Designing a minibinder against a bacterial methylase

The target is a bacterial methylase associated with ubiquinone and menaquinone biosynthesis, possibly one domain of a larger protein. The site is largely helical, with hydrophobic patches among charged side chains.

Target sequence: MTDGNPDSTATAHSAHPQDEVAPEYDDTAIRFLEALWGEGFLSPGGPDEVRRVVADLDFSGKRVLDLGCGSGGITLFLAREYELAEIVGFDVEQPVVDLATERAAQQGLADRARFVRGAPGPLPFPAESFDIVFSKDALVHVADKEALFADIHRVLRPAGLFAASDWLTSHDGEPSEAMRVYLEAEGLSFGMASASRYEGAMKQAGFVNVRTVNRNAWYRGVAQLELERLKGPLYQPVAEAVGSDYVDKNITTWSAMQVVLDSGEHCPTHVFGMKP

Starting binder, 70 residues: MTKSEEEIAKVAKDYLGIENLTLEEIAKYSNELASEQIFKVKNNDTGEKYYLIKYVDIDGDSMYTIFRLR

Predicted structure:
């Protein structure tokens, strides 16, 4: 991508020549997203949406994996809110893992919450390491959903639970024109798939009690308010922090996102399953 | 004092440690699915200023975002 022209080549975003995967979270992106969603949160909804995802889980004495932990806000929230034994946050991005580790120490949670950076691909944990695998808005980056859920199944103990929220699409066919515009504006590697594909991949991996809950109506309303904030009273303060070109690019992205949220093609979804 | 203003004062105290504050609602937006109120908060002891956003989603839950002003 040419970073000076926010409307051009967003879908052609690339790292330097030897690296085919561009970093998703540099310092500017982290600052922007945390200004929008709060310190430690790189996805919408904060603790309340997390509580909805995990409402039926019993964390007492459990070992938990937070897959795609970002800058650690959710991981640390879970460690404070519940009497878990240990939570491990895993992410592929070194800057967010470093920040999350620092925040755990600052909050006095380093004895129960630790953060691991690893390469994309197979999880660096032994089979049957965790009672619960949690993930929020991170699995969209993994195109091979079948391999992903086989690996999640592997690291879960028997009777272990998977609970997540993620960015899904309403279908696996050709994206609408509006969806193509949104995905191009994002400029990130998104492997969006339908609830049917997620459920199929989970069943193939051996999960039972598989189900999904569409959260489009929730985020469709919230995202519009996020857009209004960025265009209104928060424009100037956020632009001072990250630059006006960066804010303008994200106003374009959120505007495109609203169209596909309104149509229902972009559908944030809670996803659940159990390893027998 | 309104319920929202009492709530915002509590959030400012709990999250930022601000005991002595001035609070001004500067915007209110809504759609059929969610609403928000935006407050400017000044710490009267330090002069530091913040935006504090309260929004209520379709499920009726209140959520808060705090953004520090320069």
């Amino acid at each position: 991508m040419t970073d000076g022209n926010p409307d051009s080549t967003a879908t052609a975003h690339s790292a330097h020549p030897q690296d085919e995967v561009a970093p998703e979270y540099d310092d500017t992106a982290i600052r922007f997203l945390e200004a929008l969603w709060g310190e430690g949160f790189l996805s919408p909804g904060g603790p309340d949406e997390v509580r909805r995802v995990v409402a039926d889980l019993d964390f007492s004495g459990k070992r938990v994996l937070d897959l795609g932990c970002g800058s650690g806000g959710i991981t640390l929230f879970l460690a404070r809110e519940y009497e878990l034994a240990e939570i491990v946050g895993f992410d592929v991005e070194q800057p967010v893992v470093d920040l999350a580790t620092e925040r755990a120490a600052q909050q006095g949670l380093a004895d129960r919450a630790r953060f691991v950076r690893g390469a994309p691909g197979p999880l660096p944990f032994p089979a049957e390491s965790f009672d619960i695998v949690f993930s929020k808005d991170a699995l969209v980056h993994v195109a091979d959903k079948e391999a992903l859920f086989a690996d999640i199944h592997r690291v879960l103990r028997p009777a272990g639970l998977f609970a997540a929220s993620d960015w899904l699409t309403s279908h696996d066919g050709e994206p609408s024109e509006a969806m193509r515009v949104y995905l191009e504006a994002e400029g990130l590697s998104f492997g969006m798939a339908s609830a049917s594909r997620y459920e199929g991949a989970m069943k193939q991996a051996g999960f039972v009690n598989v189900r999904t809950v569409n959260r489009n109506a929730w985020y469709r309303g919230v995202a519009q308010l996020e857009l209004e904030r960025l265009k209104g009273p928060l424009y100037q303060p956020v632009a001072e922090a990250v630059g006006s070109d960066y804010v303008d690019k994200n106003i374009t992205t959120w505007s495109a996102m609203q169209v596909v949220l309104d149509s229902g093609e972009h559908c944030p979804t809670h996803v659940f399953g159990m390893k027998p | 004092m309104t319920k929202s203003e009492e709530e915002i004062a509590k959030v400012a105290k709990d999250y930022l440690g601000i005991e002595n504050l001035t609070l001004e609602e500067i915007a209110k937006y809504s759609n059929e699915l969610a609403s928000e109120q935006i407050f400017k908060v000044k710490n009267n002891d330090t002069g530091e200023k913040y935006y504090l956003i309260k929004y209520v989603d379709i499920d009726g839950d209140s959520m808060y975002t705090i953004f520090r002003l320069r």

The binder lays four strands against this site, which takes in target residues between Ala35 and Arg52 and between Arg215 and Ala241. Every structure and binding outcome here comes from computation, not experiment. Each mutant is made from, and compared with, the parent, meaning the best design up to that point. Mutations are always in the binder.

For the binder carrying Leu33→Ile + Glu36→Ala + Ile58→Arg, predicted association is strongly disfavored relative to the parent. Alanine cannot keep Glu36's salt bridge to target Arg229, and Arg58 finds no stable partner, whereas isoleucine lay against target Ala217 and Trp218. The binder settles differently, with Ile33 now at target Glu228, so the blame is hard to divide.

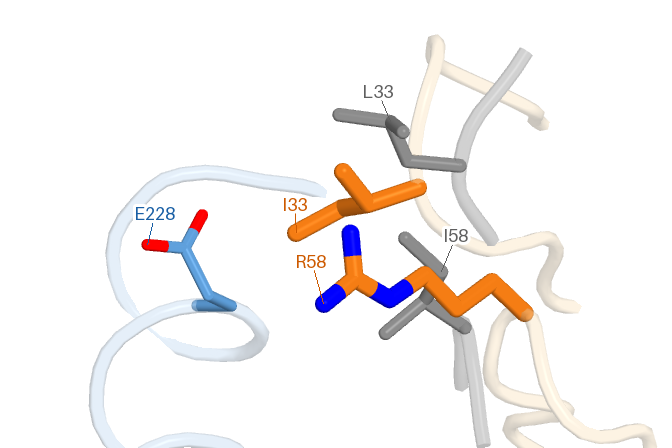
Leu33→Ile and Ile58→Arg with target Glu228, the old binder laid onto the new pose; old side chains are gray, new ones orange and target residues blue. Each close-up shows one of several predicted models, with close polar atoms joined by dashes; the description keeps to bonds found in a majority of the models.

In the Ile26→Val + Asp57→Gln mutant, the modelled hold on the target is weaker. Position 26 only grazes target Pro233 either way. Gln57 hydrogen-bonds to target Trp218 but gives up the aspartate's salt bridge to Arg52, and binder Asp59 loses its bridge to target Arg215. The missing negative charge is the likelier cause.

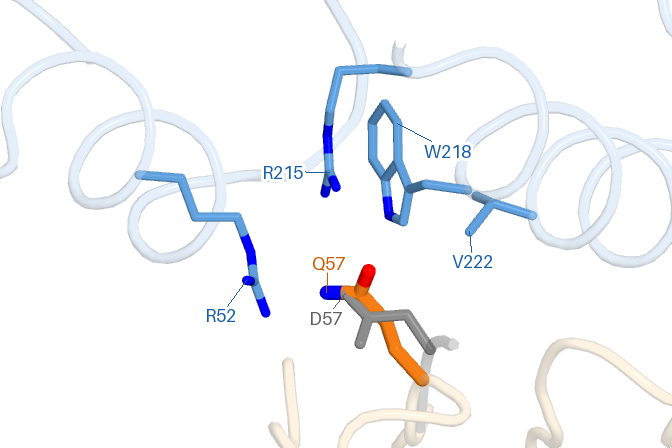
Asp57→Gln with target Arg52, Arg215, Trp218 and Val222.

Swapped into the parent, Glu36→Gln + Tyr51→Leu + Phe67→Tyr boosts predicted binding. In strand 2, Gln36 trades the salt bridge to target Arg229 for hydrogen bonds to that arginine and the Leu225 backbone. Leu51 lies against target Pro233 and Leu234. Tyr67 keeps the phenylalanine's contact with target Ala35 and adds Leu234, Pro237 and Val238. Perhaps the smaller leucine makes room for it on this hydrophobic patch. All three mutations are carried forward.

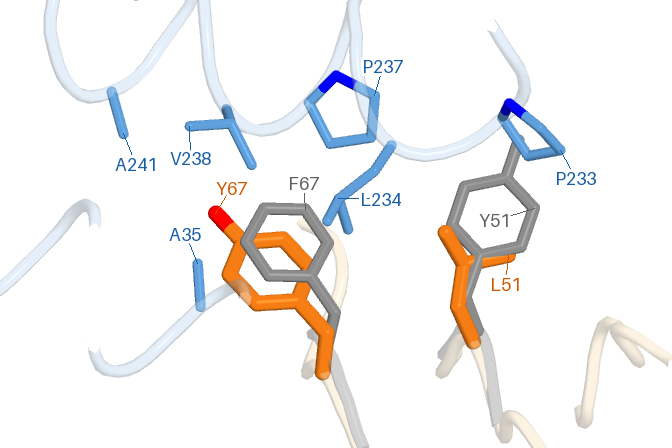
Phe67→Tyr and Tyr51→Leu with target Ala35, Pro233, Leu234, Pro237 and Val238.

Ile53→Thr, in strand 3, is predicted to enhance affinity. Both side chains rest against target Arg229, but with threonine there, binder Tyr55 also touches and hydrogen-bonds to the arginine, while Gln36 loses its bond to it. A smaller, more polar neighbor may suit that charged group better. Thr53 joins the parent, and this time the credit belongs to a single mutation.

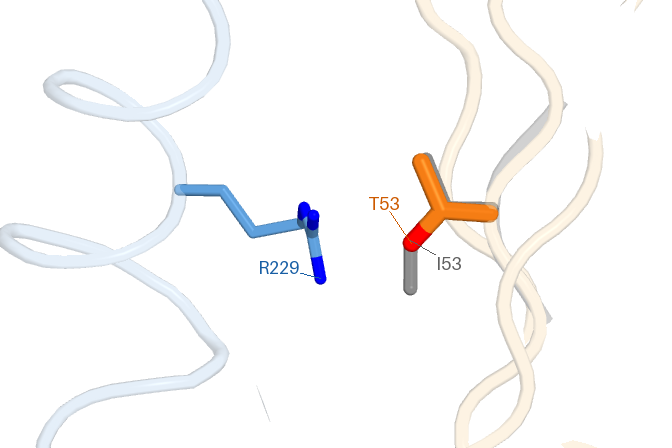
Ile53→Thr with target Arg229.

Swapping in Tyr55→Leu + Asp61→Ile is expected to make a stronger binder. Leu55 keeps the hydrophobic contacts with target Val222 and Leu225 but releases Arg229, which bonds to binder Gln36 again. In strand 4, Ile61 gives up a salt bridge to target Arg52 and leans on Asp48, while binder Asp57 pairs with the arginine. Removing a carboxylate near target Asp48 may help, though the mutations are not separated. Both are kept.

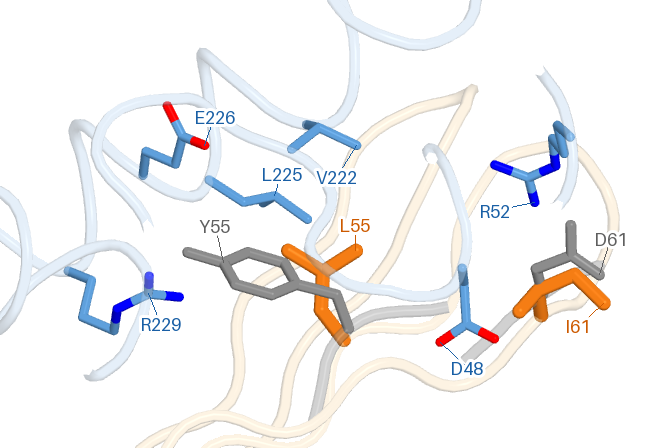
Tyr55→Leu and Asp61→Ile with target Asp48, Arg52, Val222, Leu225 and Arg229.

Here Asp57→Gln + Leu69→Met lowers predicted binding. Gln57 retains the hydrogen bond to target Trp218, but the salt bridge to Arg52 goes, as does the one from binder Asp59 to target Arg215. Met69 only brushes target Pro237, where leucine made firm contact. Seeing the same bridges vanish with a different companion mutation strengthens the case for aspartate at 57.

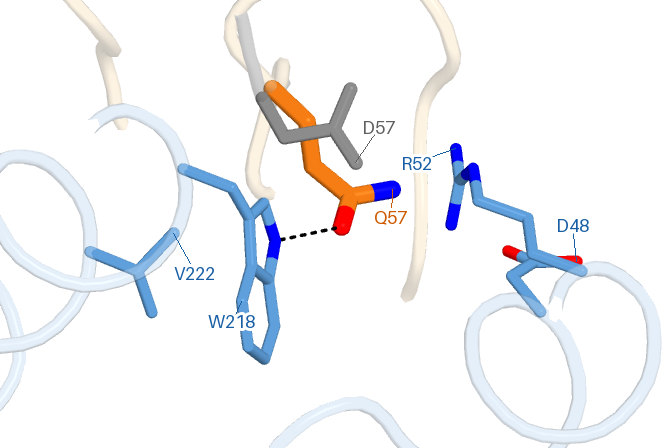
Asp57→Gln with target Asp48, Arg52, Trp218 and Val222.

With Gln36→Asn, modelled association is on par with the parent. The shorter amide touches target Leu225 and Arg229 without hydrogen-bonding to either. Those bonds apparently add little, as often happens when water can substitute. The parent keeps Gln36.

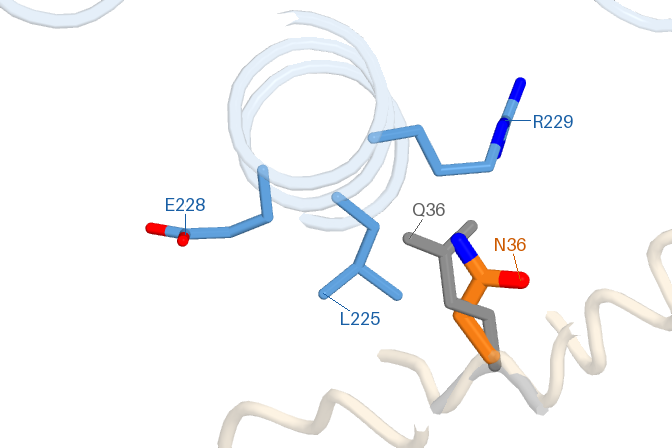
Gln36→Asn with target Leu225, Glu228 and Arg229.

The Tyr29→Glu + Met63→Phe + Thr65→Glu mutant has a weaker predicted hold. Glu29 loses the tyrosine's contact with target Pro233 and sits close to Glu228. Glu65 gains a salt bridge to target Arg229, but also approaches Glu226. Phe63 reaches target Val222, which binder Leu55 no longer touches. Repulsion between like charges plausibly outweighs the new bridge.

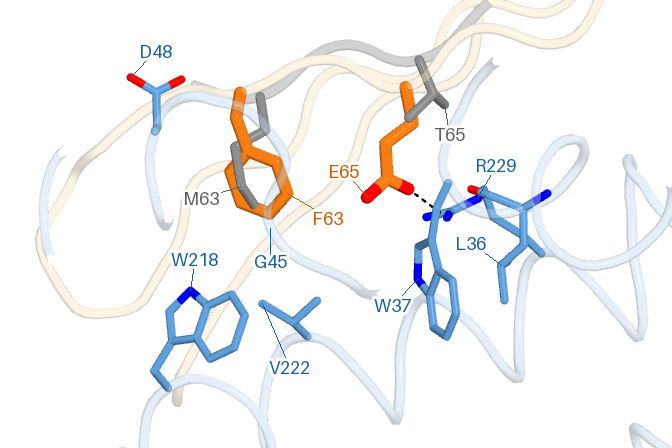
Met63→Phe and Thr65→Glu with target Trp37, Gly45, Asp48, Val222 and Arg229.

Introducing Asp57→Glu + Asp59→Gly severely impairs predicted binding. Glu57 preserves the aspartate's interactions with target Arg52 and Trp218. Gly59, however, forfeits the salt bridges to target Arg52 and Arg215, and neighboring Ile58 comes away from target Ala217 and Trp218. I suspect the glycine, which both removes a charge and may loosen the binder's loop.

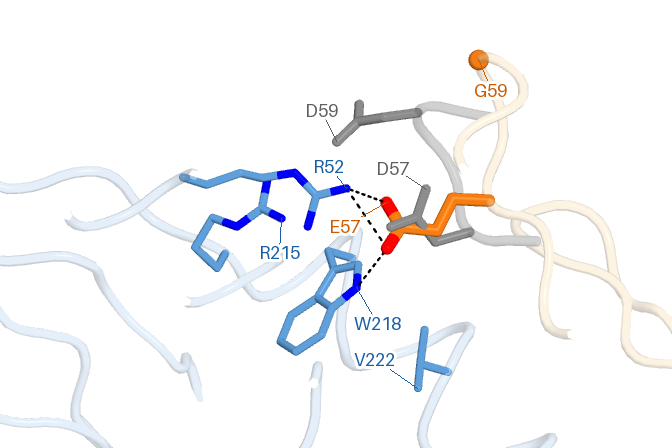
Asp57→Glu and Asp59→Gly with target Arg52, Arg215, Trp218 and Val222.

The reversion Gln36→Glu is about neutral for computed affinity. Glutamate stays against target Leu225 and replaces the hydrogen bonds with a salt bridge to Arg229. This hints that the earlier gain from Glu36→Gln + Tyr51→Leu + Phe67→Tyr came mostly from positions 51 and 67, although the background has since changed. Gln36 stays.

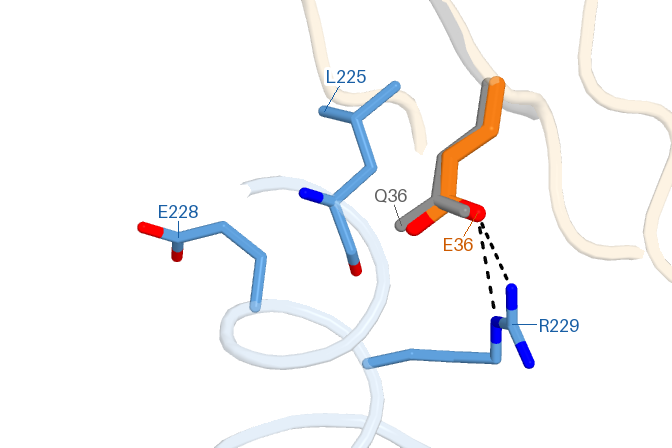
Gln36→Glu with target Leu225, Glu228 and Arg229.

Swapping in Ser30→Ile + Leu51→Ile leaves a much weaker binder in the prediction. In the parent, Ser30 scarcely reaches target Leu225, while Leu51 fits against Pro233 and Leu234. The mutant cannot be placed reliably, so there are no new contacts to interpret. Extra bulk at 30 or branching near the backbone at 51 could be responsible.

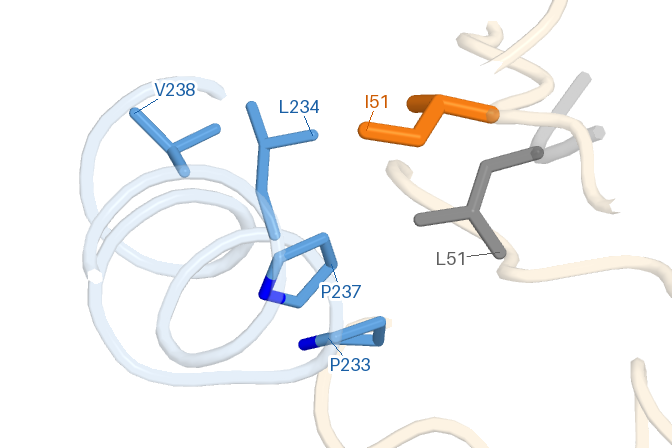
Leu51→Ile with target Pro233, Leu234, Pro237 and Val238, the mutant laid onto the parent's pose.

Leu55→Tyr + Ile58→Val + Leu69→Val reduces predicted binding. Tyr55 again hydrogen-bonds to target Arg229, apparently at the expense of binder Gln36, and lacks leucine's contact with target Val222. Val58 keeps target Trp218 but loses Ala217, while Val69 still meets Pro237. Poorer hydrophobic coverage is a reasonable explanation.

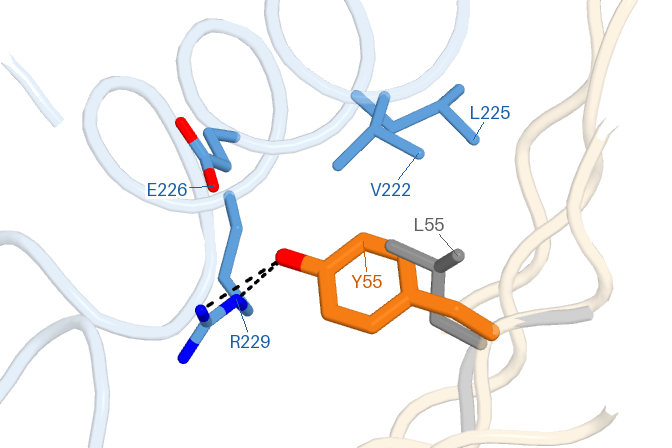
Leu55→Tyr with target Val222, Leu225, Glu226 and Arg229.

For Ile38→Pro + Asp57→Glu + Ile61→Phe, computed association falls far below the parent's. The original side chains met the target at Arg229 and Pro233 (Ile38), Arg52 and Trp218 (Asp57), and Asp48 (Ile61). The mutant's placement is too uncertain to say what replaces these contacts. Proline is a natural suspect, since it lacks the backbone NH that pairs strands, but the other mutations are not cleared.

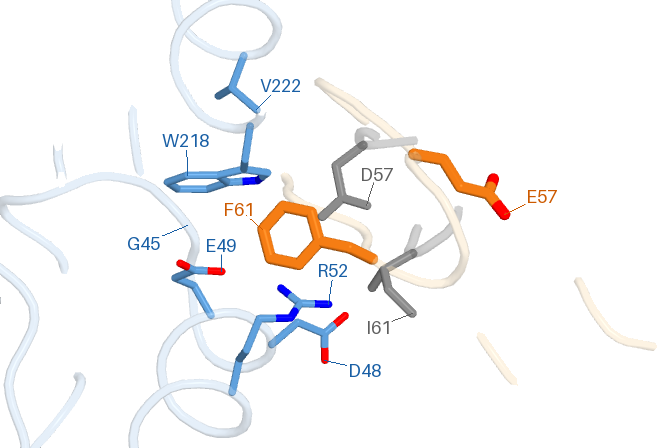
Ile61→Phe and Asp57→Glu with target Gly45, Asp48, Glu49, Arg52 and Trp218.

In the Asp59→Glu mutant, the predicted hold is essentially unchanged. The longer side chain still bridges target Arg52 and Arg215, although binder Ile58 slips off target Ala217. Charge seems to matter more than length at this loop position. The parent keeps Asp59.

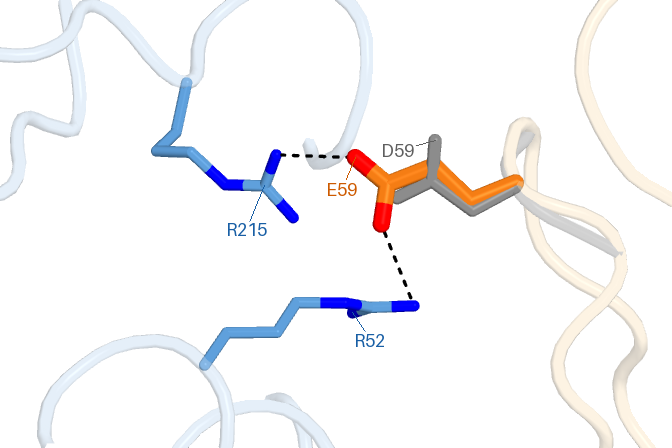
Asp59→Glu with target Arg52 and Arg215.

Placed in the parent, Gln36→Arg + Leu51→Val sharply impairs predicted binding. No trustworthy arrangement emerges, so any explanation rests on the parent's structure. Arginine would put a positive charge where Gln36 bonds to target Arg229. Valine, shorter and branched near the backbone, may fit target Pro233 and Leu234 less well than leucine.

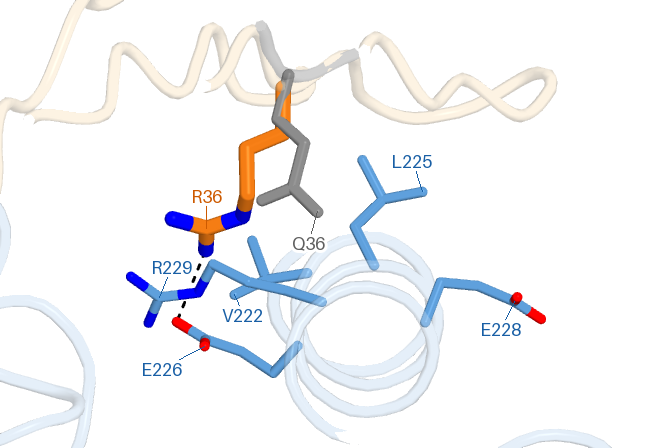
Gln36→Arg with target Val222, Leu225, Glu226, Glu228 and Arg229.

The best design overall therefore carries Glu36→Gln + Tyr51→Leu + Ile53→Thr + Tyr55→Leu + Asp61→Ile + Phe67→Tyr. It is predicted to bind far better than the starting binder, and its interface is modelled with confidence.

Final sequence: MTKSEEEIAKVAKDYLGIENLTLEEIAKYSNELASQQIFKVKNNDTGEKYLLTKLVDIDGISMYTIYRLR

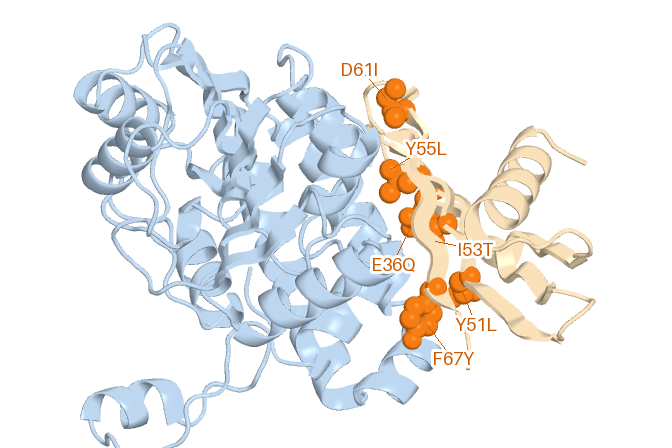
The final complex, target pale blue and binder pale orange, with side chains that differ from the start as orange spheres.

At one end of the site, the predictions favor an acidic binder loop facing target Arg52 and Arg215: aspartate at 57, aspartate or glutamate at 59, and Ile58 between them against target Ala217 and Trp218. Elsewhere they favor hydrophobic coverage, with Leu55 on target Val222 and Leu225, Ile61 beside target Asp48, and Leu51, Tyr67 and Leu69 over the target patch from Pro233 to Val238. Beside target Arg229, they prefer threonine to isoleucine at 53 and accept glutamine, asparagine or glutamate at 36.

The predictions disfavor mutants that strip the charge from 57 or 59, put acids near target Glu226 and Glu228, bring arginine to 36 or 58, place proline at 38, or replace Leu51 with isoleucine or valine. Each of these appears only alongside other mutations, so they are cautions rather than isolated effects.